The target was an oxidized purine nucleoside triphosphate hydrolase from Spirochaetaceae, possibly a single domain of the full protein. Its site combined short helices, neighbouring strands and loops, with hydrophobic side chains lying among charged ones.

Target sequence: MKRASLETSFPRSLAKSATSSPLDWSSYRPDDTAVLCFLRKPGWLLLIRKKRGLGAGKINGPGGKTEPGETPRDTAIRETREEVGLIPSEPRHQGALRFAFADGYRLEVHIFTATSWEGSLCETDEALPFWCPQEEIPYTEMWEDDILWLPAVLEGKSVEGEMFLRGDSLEFWDLRCSDDHQVG

Starting minibinder, 94 residues: MKDIKEFMKKFFGLLRALANGGLDPAKAAKPVAQLVKQKGFSLEELKEVLEEAKKYLKENPEEDEEDKEANEVVKEFIKLLEKEIEKREKEEKQ

Co-folded model of the target and the binder:
């Protein structure tokens, strides 16, 4: 019998807004589940300019909504292939973020990273991909929340939390991180 | 014209939050410095940001480990901002 004990690390508060929570998160139910999958090589990460859908025109990681019967990991592999032509080999789960929008839309997003993949990078009807130096991530062209959690993800931490947006404006956040990865 | 003080409130909250996440101070400060550089501030506005960051350090003494971690990130941010200001000052001279 293995005695794999959980490391004693506790989720630490990563970022918390001064604003009061706009809803009761204990009753949160997502309308959709989506993923982001950041492909990485030393000093670089793959980003896209999104051509369609929520956030069109913004820079983001490859990703998209889950489909019936998919795990978030399945979605990360499928969406990355569909959007940029690459098939991540073993994407690692590094986050689960719960978004609520002022118009009532609720989206749960799972964050993955991968350091190996197959296929050939290509532009598609969904996305224009580019390799970005980690030191030059264009946060002003991304969703306002990304700067709160992406740096921690790039340092290998897992992130979780709740965020509220009005249009493109981030109005509430409560994010936590942990130093230890769990298999999953 | 942008209100530097309101901008800085948001960014100091961000710097403190990233420090509380246990990131290496230089690595925590870089994303915020990137964002500031991308906001299109004038040289004078960057100098105001710098002065507000220095004021933050004076107003937030290190009474516990959390304050110490936050101040380490702010110190790294100041270094990055000073380097950017120096770079721009050189570019304004022929």
């Amino acid at each position: 019998m293995k005695r794999a004990s959980l490391e004693t690390s506790f989720p630490r508060s990563l970022a918390k807004s001064a604003t009061s929570s706009p809803l009761d998160w204990s009753s949160y139910r997502p309308d959709d589940t989506a993923v982001l999958c950041f492909l990485r090589k030393p000093g670089w990460l793959l980003l896209i300019r999104k051509k369609r859908g929520l956030g069109a025109g913004k820079i983001n990681g490859p990703g998209g909504k889950t489909e019936p019967g998919e795990t978030p990991r399945d979605t990360a592999i499928r969406e990355t292939r569909e959007e940029v032509g690459l098939i991540p080999s073993e994407p690692r789960h590094q986050g689960a973020l719960r978004f609520a929008f002022a118009d009532g839309y609720r989206l749960e997003v799972h964050i993955f990273t991968a350091t190996s993949w197959e296929g050939s990078l290509c532009e598609t009807d969904e996305a224009l991909p580019f390799w970005c130096p980690q030191e030059e991530i264009p946060y002003t062209e991304m969703w306002e929340d990304d700067i709160l959690w992406l740096p921690a993800v790039l340092e290998g931490k897992s992130v979780e939390g709740e965020m509220f947006l009005r249009g493109d404006s981030l109005e509430f956040w409560d994010l936590r991180c942990s130093d230890d990865h769990q298999v999953g | 014209m942008k209100d530097i003080k309101e901008f800085m409130k948001k960014f100091f909250g961000l710097l403190r939050a990233l420090a509380n996440g246990g990131l290496d101070p230089a690595k925590a400060a870089k994303p915020v410095a990137q964002l500031v550089k991308q906001k299109g501030f004038s040289l004078e506005e960057l100098k105001e940001v710098l002065e507000e960051a220095k004021k933050y350090l004076k107003e937030n003494p290190e009474e516990d480990e959390e304050d110490k971690e936050a101040n380490e990130v702010v110190k790294e941010f100041i270094k990055l901002l000073e380097k950017e200001i120096e770079k721009r000052e050189k570019e304004e001279k022929q």

The starting binder met the site with its first two helices and the loop between them. Helix 1 rested on the target's Ala15, Ile147 and Leu148, while helix 2 ran past Tyr139 to the loop bearing Glu135. Every structure and every effect on binding described here was predicted by computation, and none was measured. Each variant was made from, and compared with, the incumbent, the best design up to that point.

## Variant 1: G21L

G21L ranked far higher than the starting design. The binder's Gly21, in helix 1, had offered only a backbone hydrogen bond to the target's Lys157. Leucine gave that up and packed against Ala15, Leu175 and Cys177 on the target's strands, probably covering a hydrophobic patch that glycine could not reach. Elsewhere, binder Leu18 gained contact with target Leu148, and binder Lys30 stopped packing on target Glu135. This variant became the incumbent.

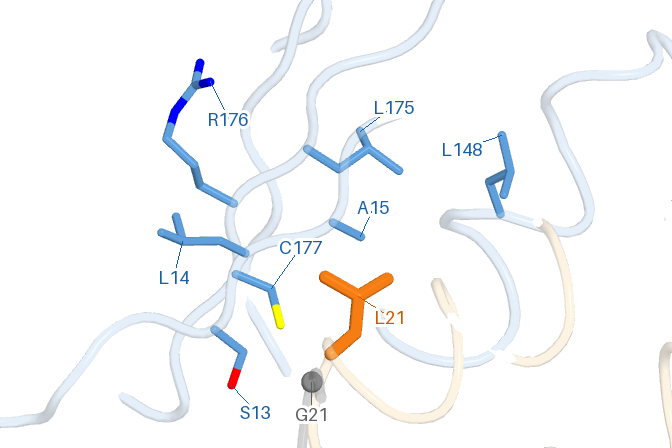
G21L beside target Ala15, Leu175 and Cys177, with the old side chain gray, the new one orange and target residues blue. Throughout, dashed lines are the polar contacts of just the one model drawn; a bond that most other predictions lack is treated as absent in the text.

## Variant 2: K27A

Predicted binding improved with K27A. In helix 2, the binder's Lys27 had packed on the target's Glu155 and formed a salt bridge with it; alanine kept only the packing. Exposed salt bridges often repay little of the cost of restraining a lysine, and alanine favors helices, either of which might explain the gain. The edit was carried forward.

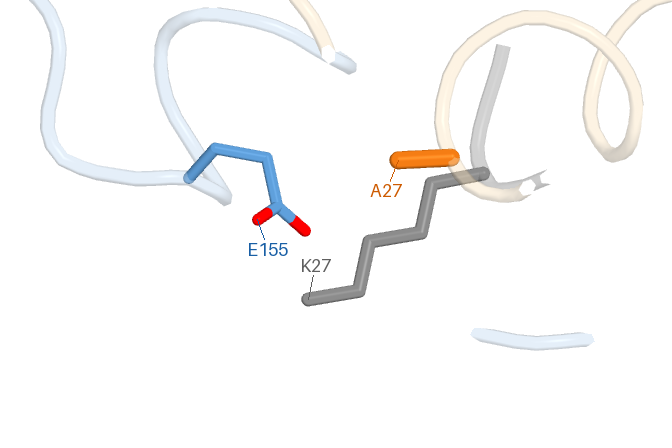
K27A next to target Glu155.

## Variant 3: N20V

N20V came out far behind in the prediction. Like the binder's Asn20 in helix 1, valine made a backbone hydrogen bond to target Ser13 and packed on Ala15, and it also reached target Leu14. Binder Lys10 gained a salt bridge to target Glu144, while binder Ala27 lost target Glu155. These contacts did not explain so large a drop.

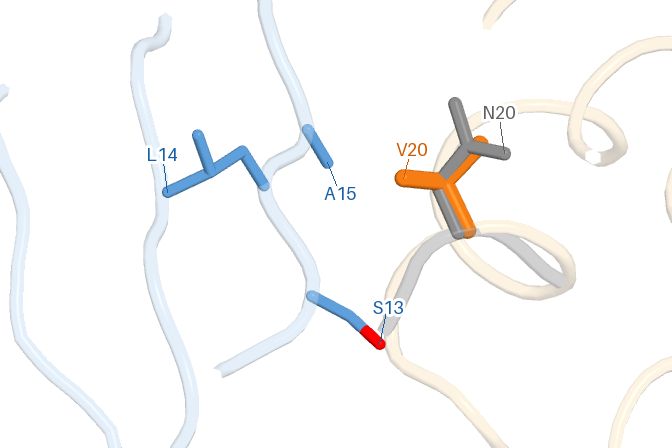
N20V with target Ser13, Leu14 and Ala15.

## Variant 4: L23Q

With L23Q, predicted binding was sharply reduced. From the loop after helix 1, the binder's Leu23 had packed on the target's Pro151, Ala152, Glu155 and Lys157. The glutamine variant could not be placed reliably on the target. A polar amide presumably suited this surface poorly, since even glutamate and lysine offer nonpolar stems for a leucine to lean on.

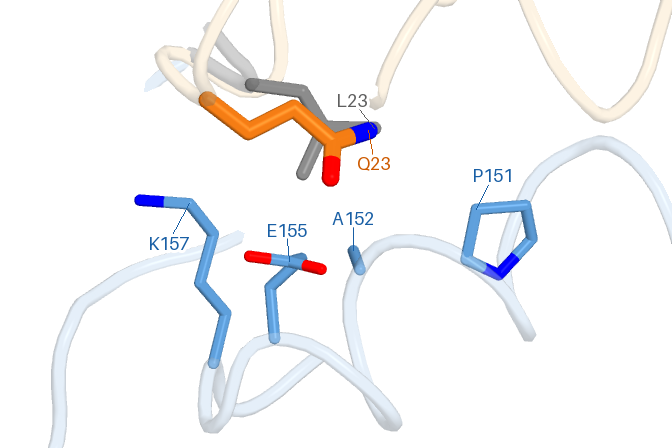
L23Q laid onto the earlier design's pose, near target Pro151, Ala152, Glu155 and Lys157.

## Variant 5: L21N

L21N ranked far below the incumbent. The binder's Leu21 had covered target Ala15, Leu175, Arg176 and Cys177. Asparagine kept only Cys177 and added a hydrogen bond to the backbone of target Leu148, while binder Leu18 and Ala27 lost target Pro151 and Glu155, respectively. The new hydrogen bond was apparently a poor trade for hydrophobic packing.

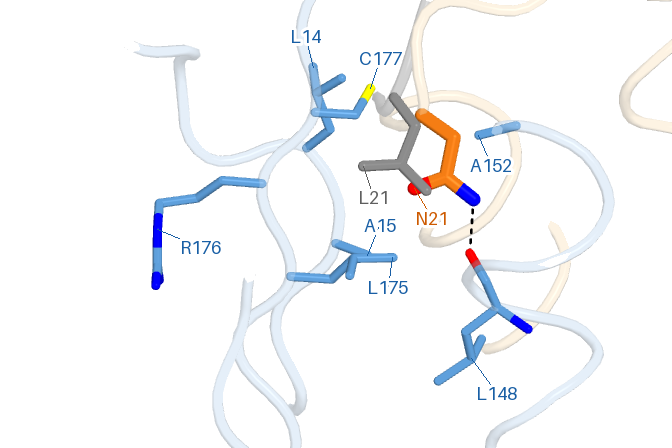
L21N among target Ala15, Leu148, Leu175, Arg176 and Cys177.

## Variant 6: Q38S

Q38S greatly reduced predicted binding. The binder's Gln38, in helix 2, had hydrogen-bonded to the backbone of target Ile137, Tyr139 and Thr140 and packed on Pro138 and Thr140. With serine, the modelled arrangement became uncertain. Glutamine's amide can both donate and accept hydrogen bonds at the end of a long arm, and serine was probably too short to take its place.

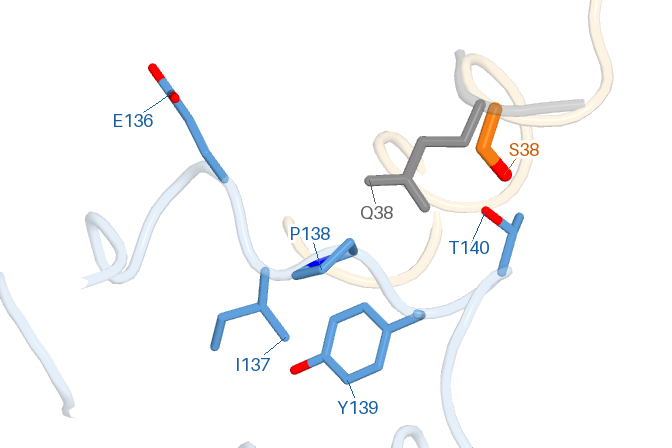
Q38S laid onto the earlier design's pose, beside target Ile137, Pro138, Tyr139 and Thr140.

## Variant 7: Q34I

Q34I came out ahead in the prediction. One helical turn before Gln38, the binder's Gln34 had packed on target Glu135 and hydrogen-bonded to its backbone. Isoleucine lost the bond, kept the packing and added target Tyr139. Nonpolar contact with that aromatic residue seemed to be worth more here than the hydrogen bond. The new incumbent held G21L, K27A and Q34I.

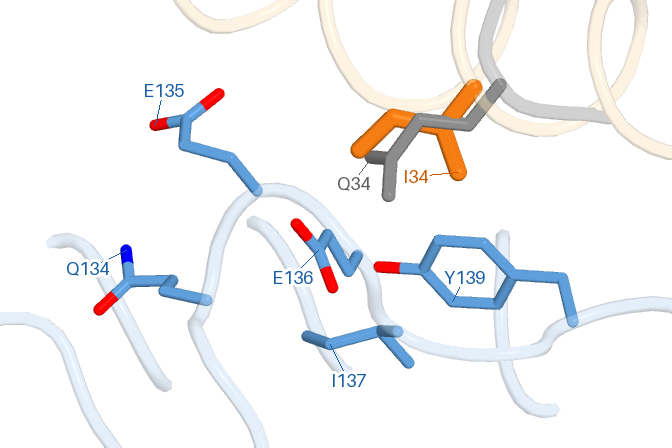
Q34I near target Glu135 and Tyr139.

## Variant 8: N20V

Tried on the new incumbent, N20V again ranked far lower. The binder's Asn20 had packed on target Ala15 and shared a backbone-to-backbone hydrogen bond with target Leu14, whereas valine only grazed target residues 13 to 15. Binder Leu35 gained target Tyr139 and Thr140, and binder Lys30 lost its packing on target Glu135. Valine branches close to the backbone, which may have been awkward at this end of the helix.

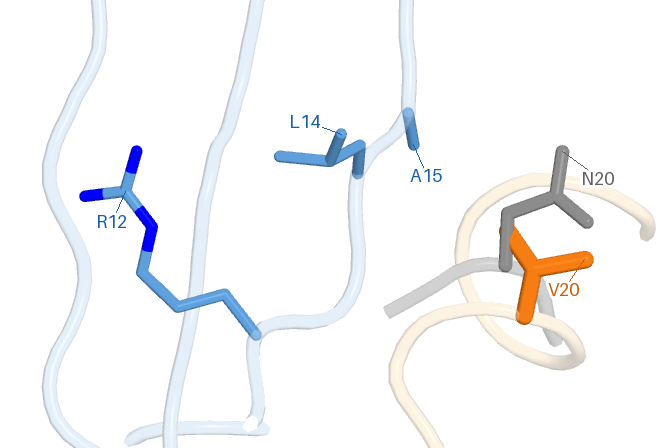
N20V with target Arg12, Leu14 and Ala15.

## Variant 9: L21I

Predicted binding fell steeply with L21I. The binder's Leu21 had touched target Leu14, Ala15, Leu175, Arg176 and Cys177, but isoleucine retained just Ala15 and Cys177. Binder Asn20 also lost its backbone bond to target Leu14. Because these isomers differ mainly in where they branch, the patch appeared to need leucine's shape as well as its hydrophobicity.

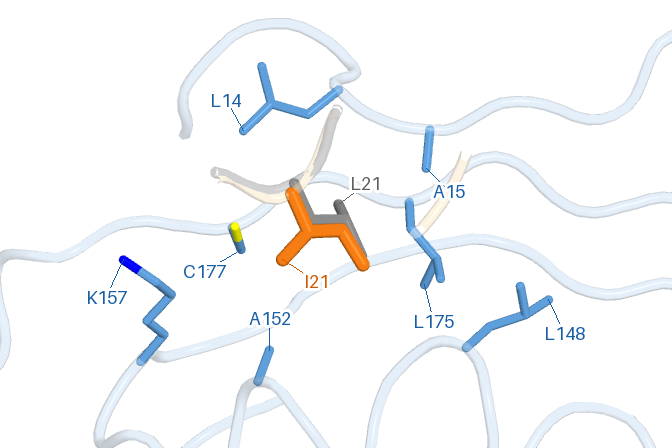
L21I among target Leu14, Ala15, Leu175 and Cys177.

## Variant 10: Q38F

Q38F fell far behind in the prediction and yielded no dependable placement. A phenyl ring could supply none of the hydrogen bonds that the binder's Gln38 had made to the backbone of target Ile137, Tyr139 and Thr140. Taken with serine, this suggested that the position needed reach and polarity together.

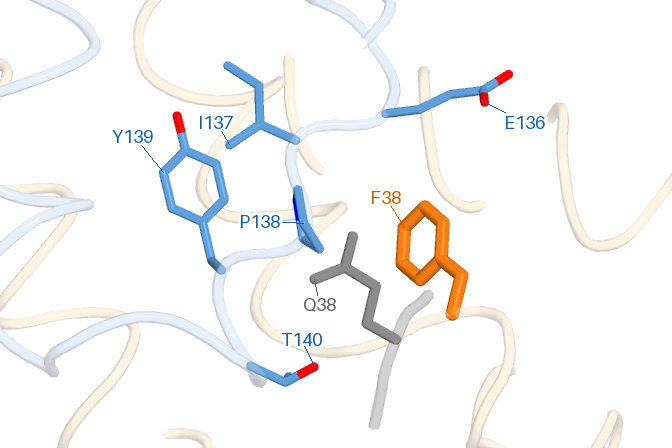
Q38F laid onto the earlier design's pose, beside target Ile137, Pro138, Tyr139 and Thr140.

## Variant 11: G22A

G22A ranked much lower, and its position on the target was uncertain. The binder's Gly22 had merely brushed target Lys157, so contacts offered little explanation. Glycine can adopt backbone angles that strain other residues, and the loop between Leu21 and Leu23 of the binder may have depended on that freedom.

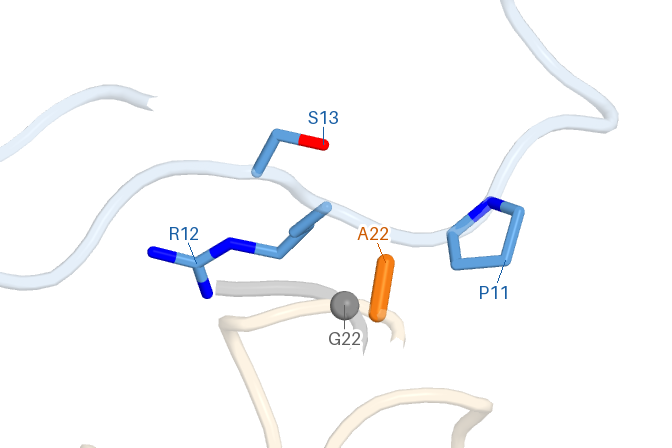
G22A laid onto the earlier design's pose, near target Pro11, Arg12 and Ser13.

## Variant 12: P31L

For P31L, predicted binding was greatly reduced. The binder's Pro31, in helix 2, had nestled against target Tyr139, Ile147 and Pro151, and the leucine variant gave no trustworthy model of the complex. Although also nonpolar, leucine may have been too large for a space that fitted proline's compact ring.

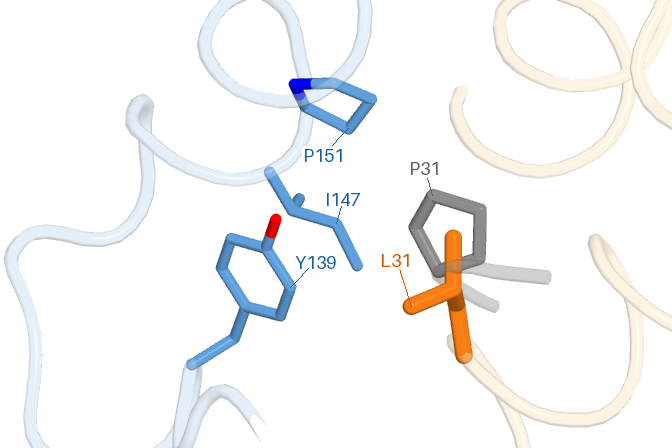
P31L with target Tyr139, Ile147 and Pro151.

## Variant 13: E69D

E69D left predicted binding essentially unchanged, and the incumbent stayed. Neither acidic residue at this position in the binder's helix 4 made lasting contact with the target. Binder Asn20 lost its backbone bond to target Leu14, suggesting that this bond alone was not decisive.

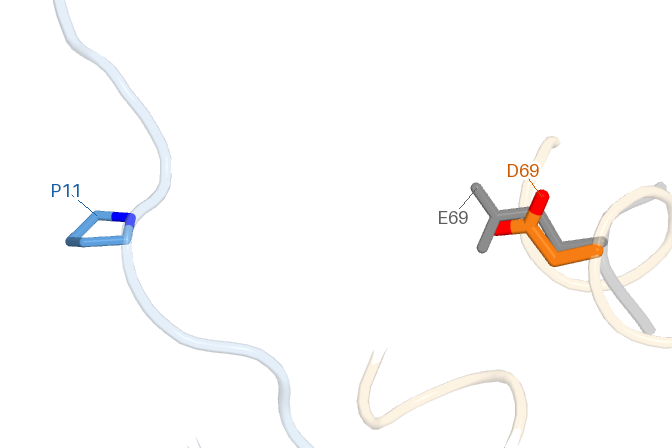
E69D and target Pro11.

## Variant 14: E66I

The E66I variant ranked far lower. The binder's Glu66, also in helix 4, had made no persistent target contact. Isoleucine packed on target Leu14, but the binder shifted and its Asn20 lost the backbone bond to that same residue. The added contact may have come at the expense of the fit elsewhere.

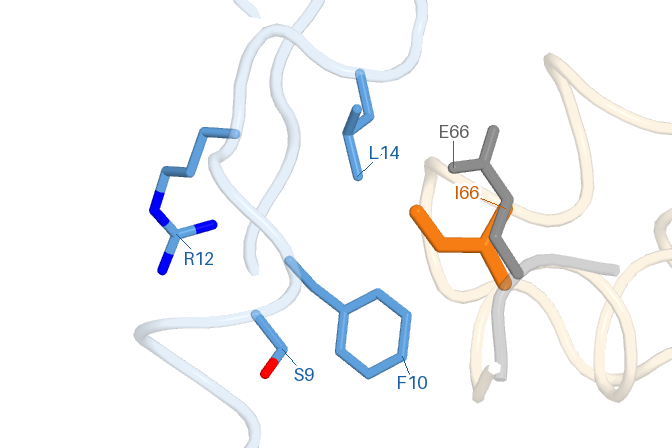
E66I near target Ser9, Phe10, Arg12 and Leu14.

## Variant 15: L18R

L18R came out a long way behind in the prediction. In helix 1, the binder's Leu18 had packed on target Leu148 and Pro151; with arginine, no convincing docked arrangement emerged. Placing a long, charged side chain against this hydrophobic surface was probably costly.

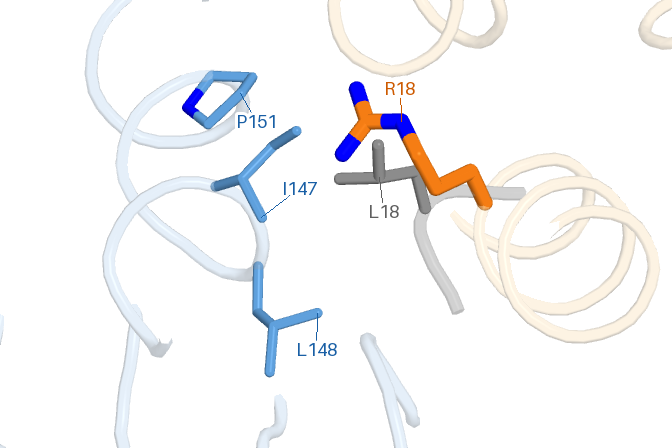
L18R facing target Ile147, Leu148 and Pro151.

## Variant 16: N20I

N20I strongly reduced predicted binding. Isoleucine kept the packing on target Ala15 but lacked the backbone bond that binder Asn20 had made to target Leu14, and binder Lys30 stopped packing on target Glu135. Since that bond had been dispensable in E69D, a likelier cause was the branched, nonpolar character that isoleucine shares with valine.

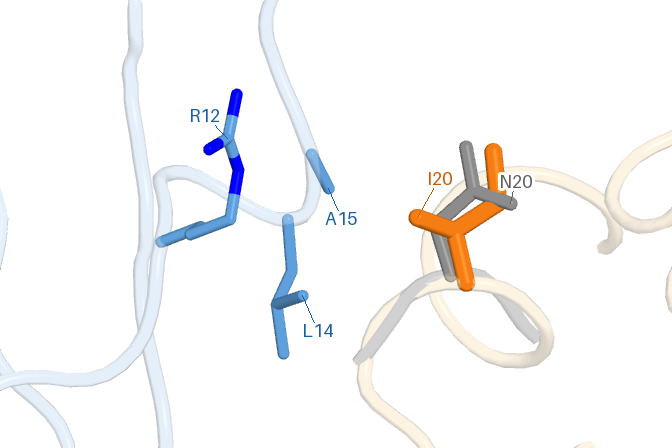
N20I with target Arg12, Leu14 and Ala15.

## Variant 17: E69Q

E69Q ranked about level with the incumbent, which was retained. Like glutamate, glutamine at binder position 69 formed no stable target contact, so removing the charge appeared to matter little. The backbone bond between binder Asn20 and target Leu14 again disappeared without evident cost.

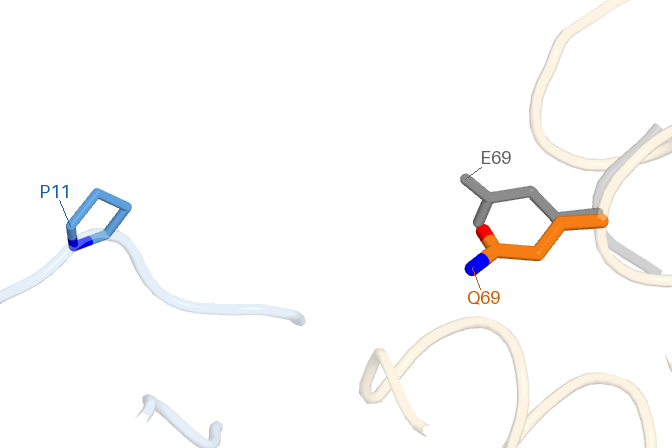
E69Q and target Pro11.

## Variant 18: K39R

Predicted binding was about the same with K39R, and the edit was not kept. Lysine and arginine at this position in the binder's helix 2 both only skimmed target Thr140, so exchanging one positive side chain for another changed little at the interface.

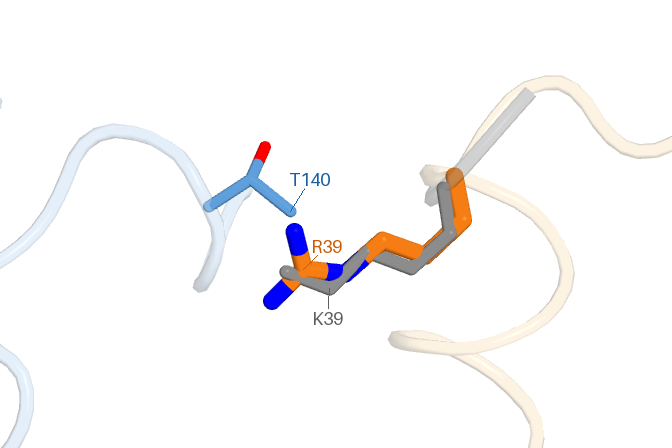
K39R beside target Thr140.

## The design and the target's preferences

The best design overall was variant 7, carrying G21L, K27A and Q34I. It ranked far higher than the start, and its interface was predicted with confidence.

Final sequence: MKDIKEFMKKFFGLLRALANLGLDPAAAAKPVAILVKQKGFSLEELKEVLEEAKKYLKENPEEDEEDKEANEVVKEFIKLLEKEIEKREKEEKQ

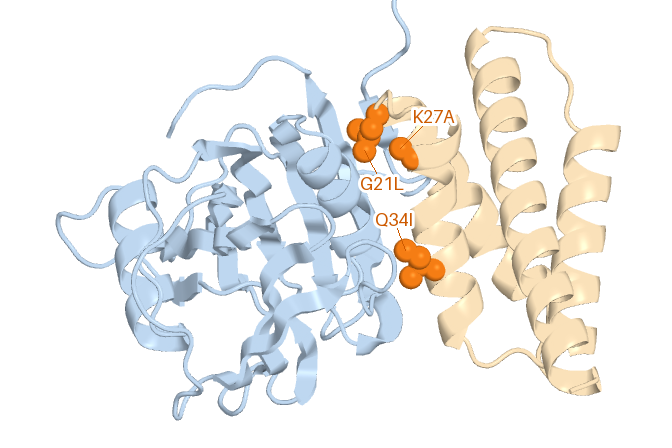
The whole final complex, with the target pale blue, the binder pale orange and side chains that differ from the start as orange spheres.

The predictions favored a closely fitted hydrophobic core. In the binder, this meant Leu21 on the target's strand patch of Ala15, Leu175 and Cys177, with Leu18, Leu23 and compact Pro31 gathered around target Pro151, and Ile34 against target Tyr139. The binder's Leu14 and Leu35 also packed on target Ile147, though neither was varied. Beside this core, the predictions favored Gln38 for its long polar reach to the target's backbone, Asn20 and Gly22 where helix 1 turned into the loop, and alanine over lysine at position 27.

The changes they disfavored were polar or charged replacements for the binder's Leu18, Leu21 and Leu23, side chains branched near the backbone at 20 or 21, added bulk at 22 or 31, a short or aromatic residue at 38, and isoleucine at 66. Conservative changes at binder positions 39 and 69 made little predicted difference.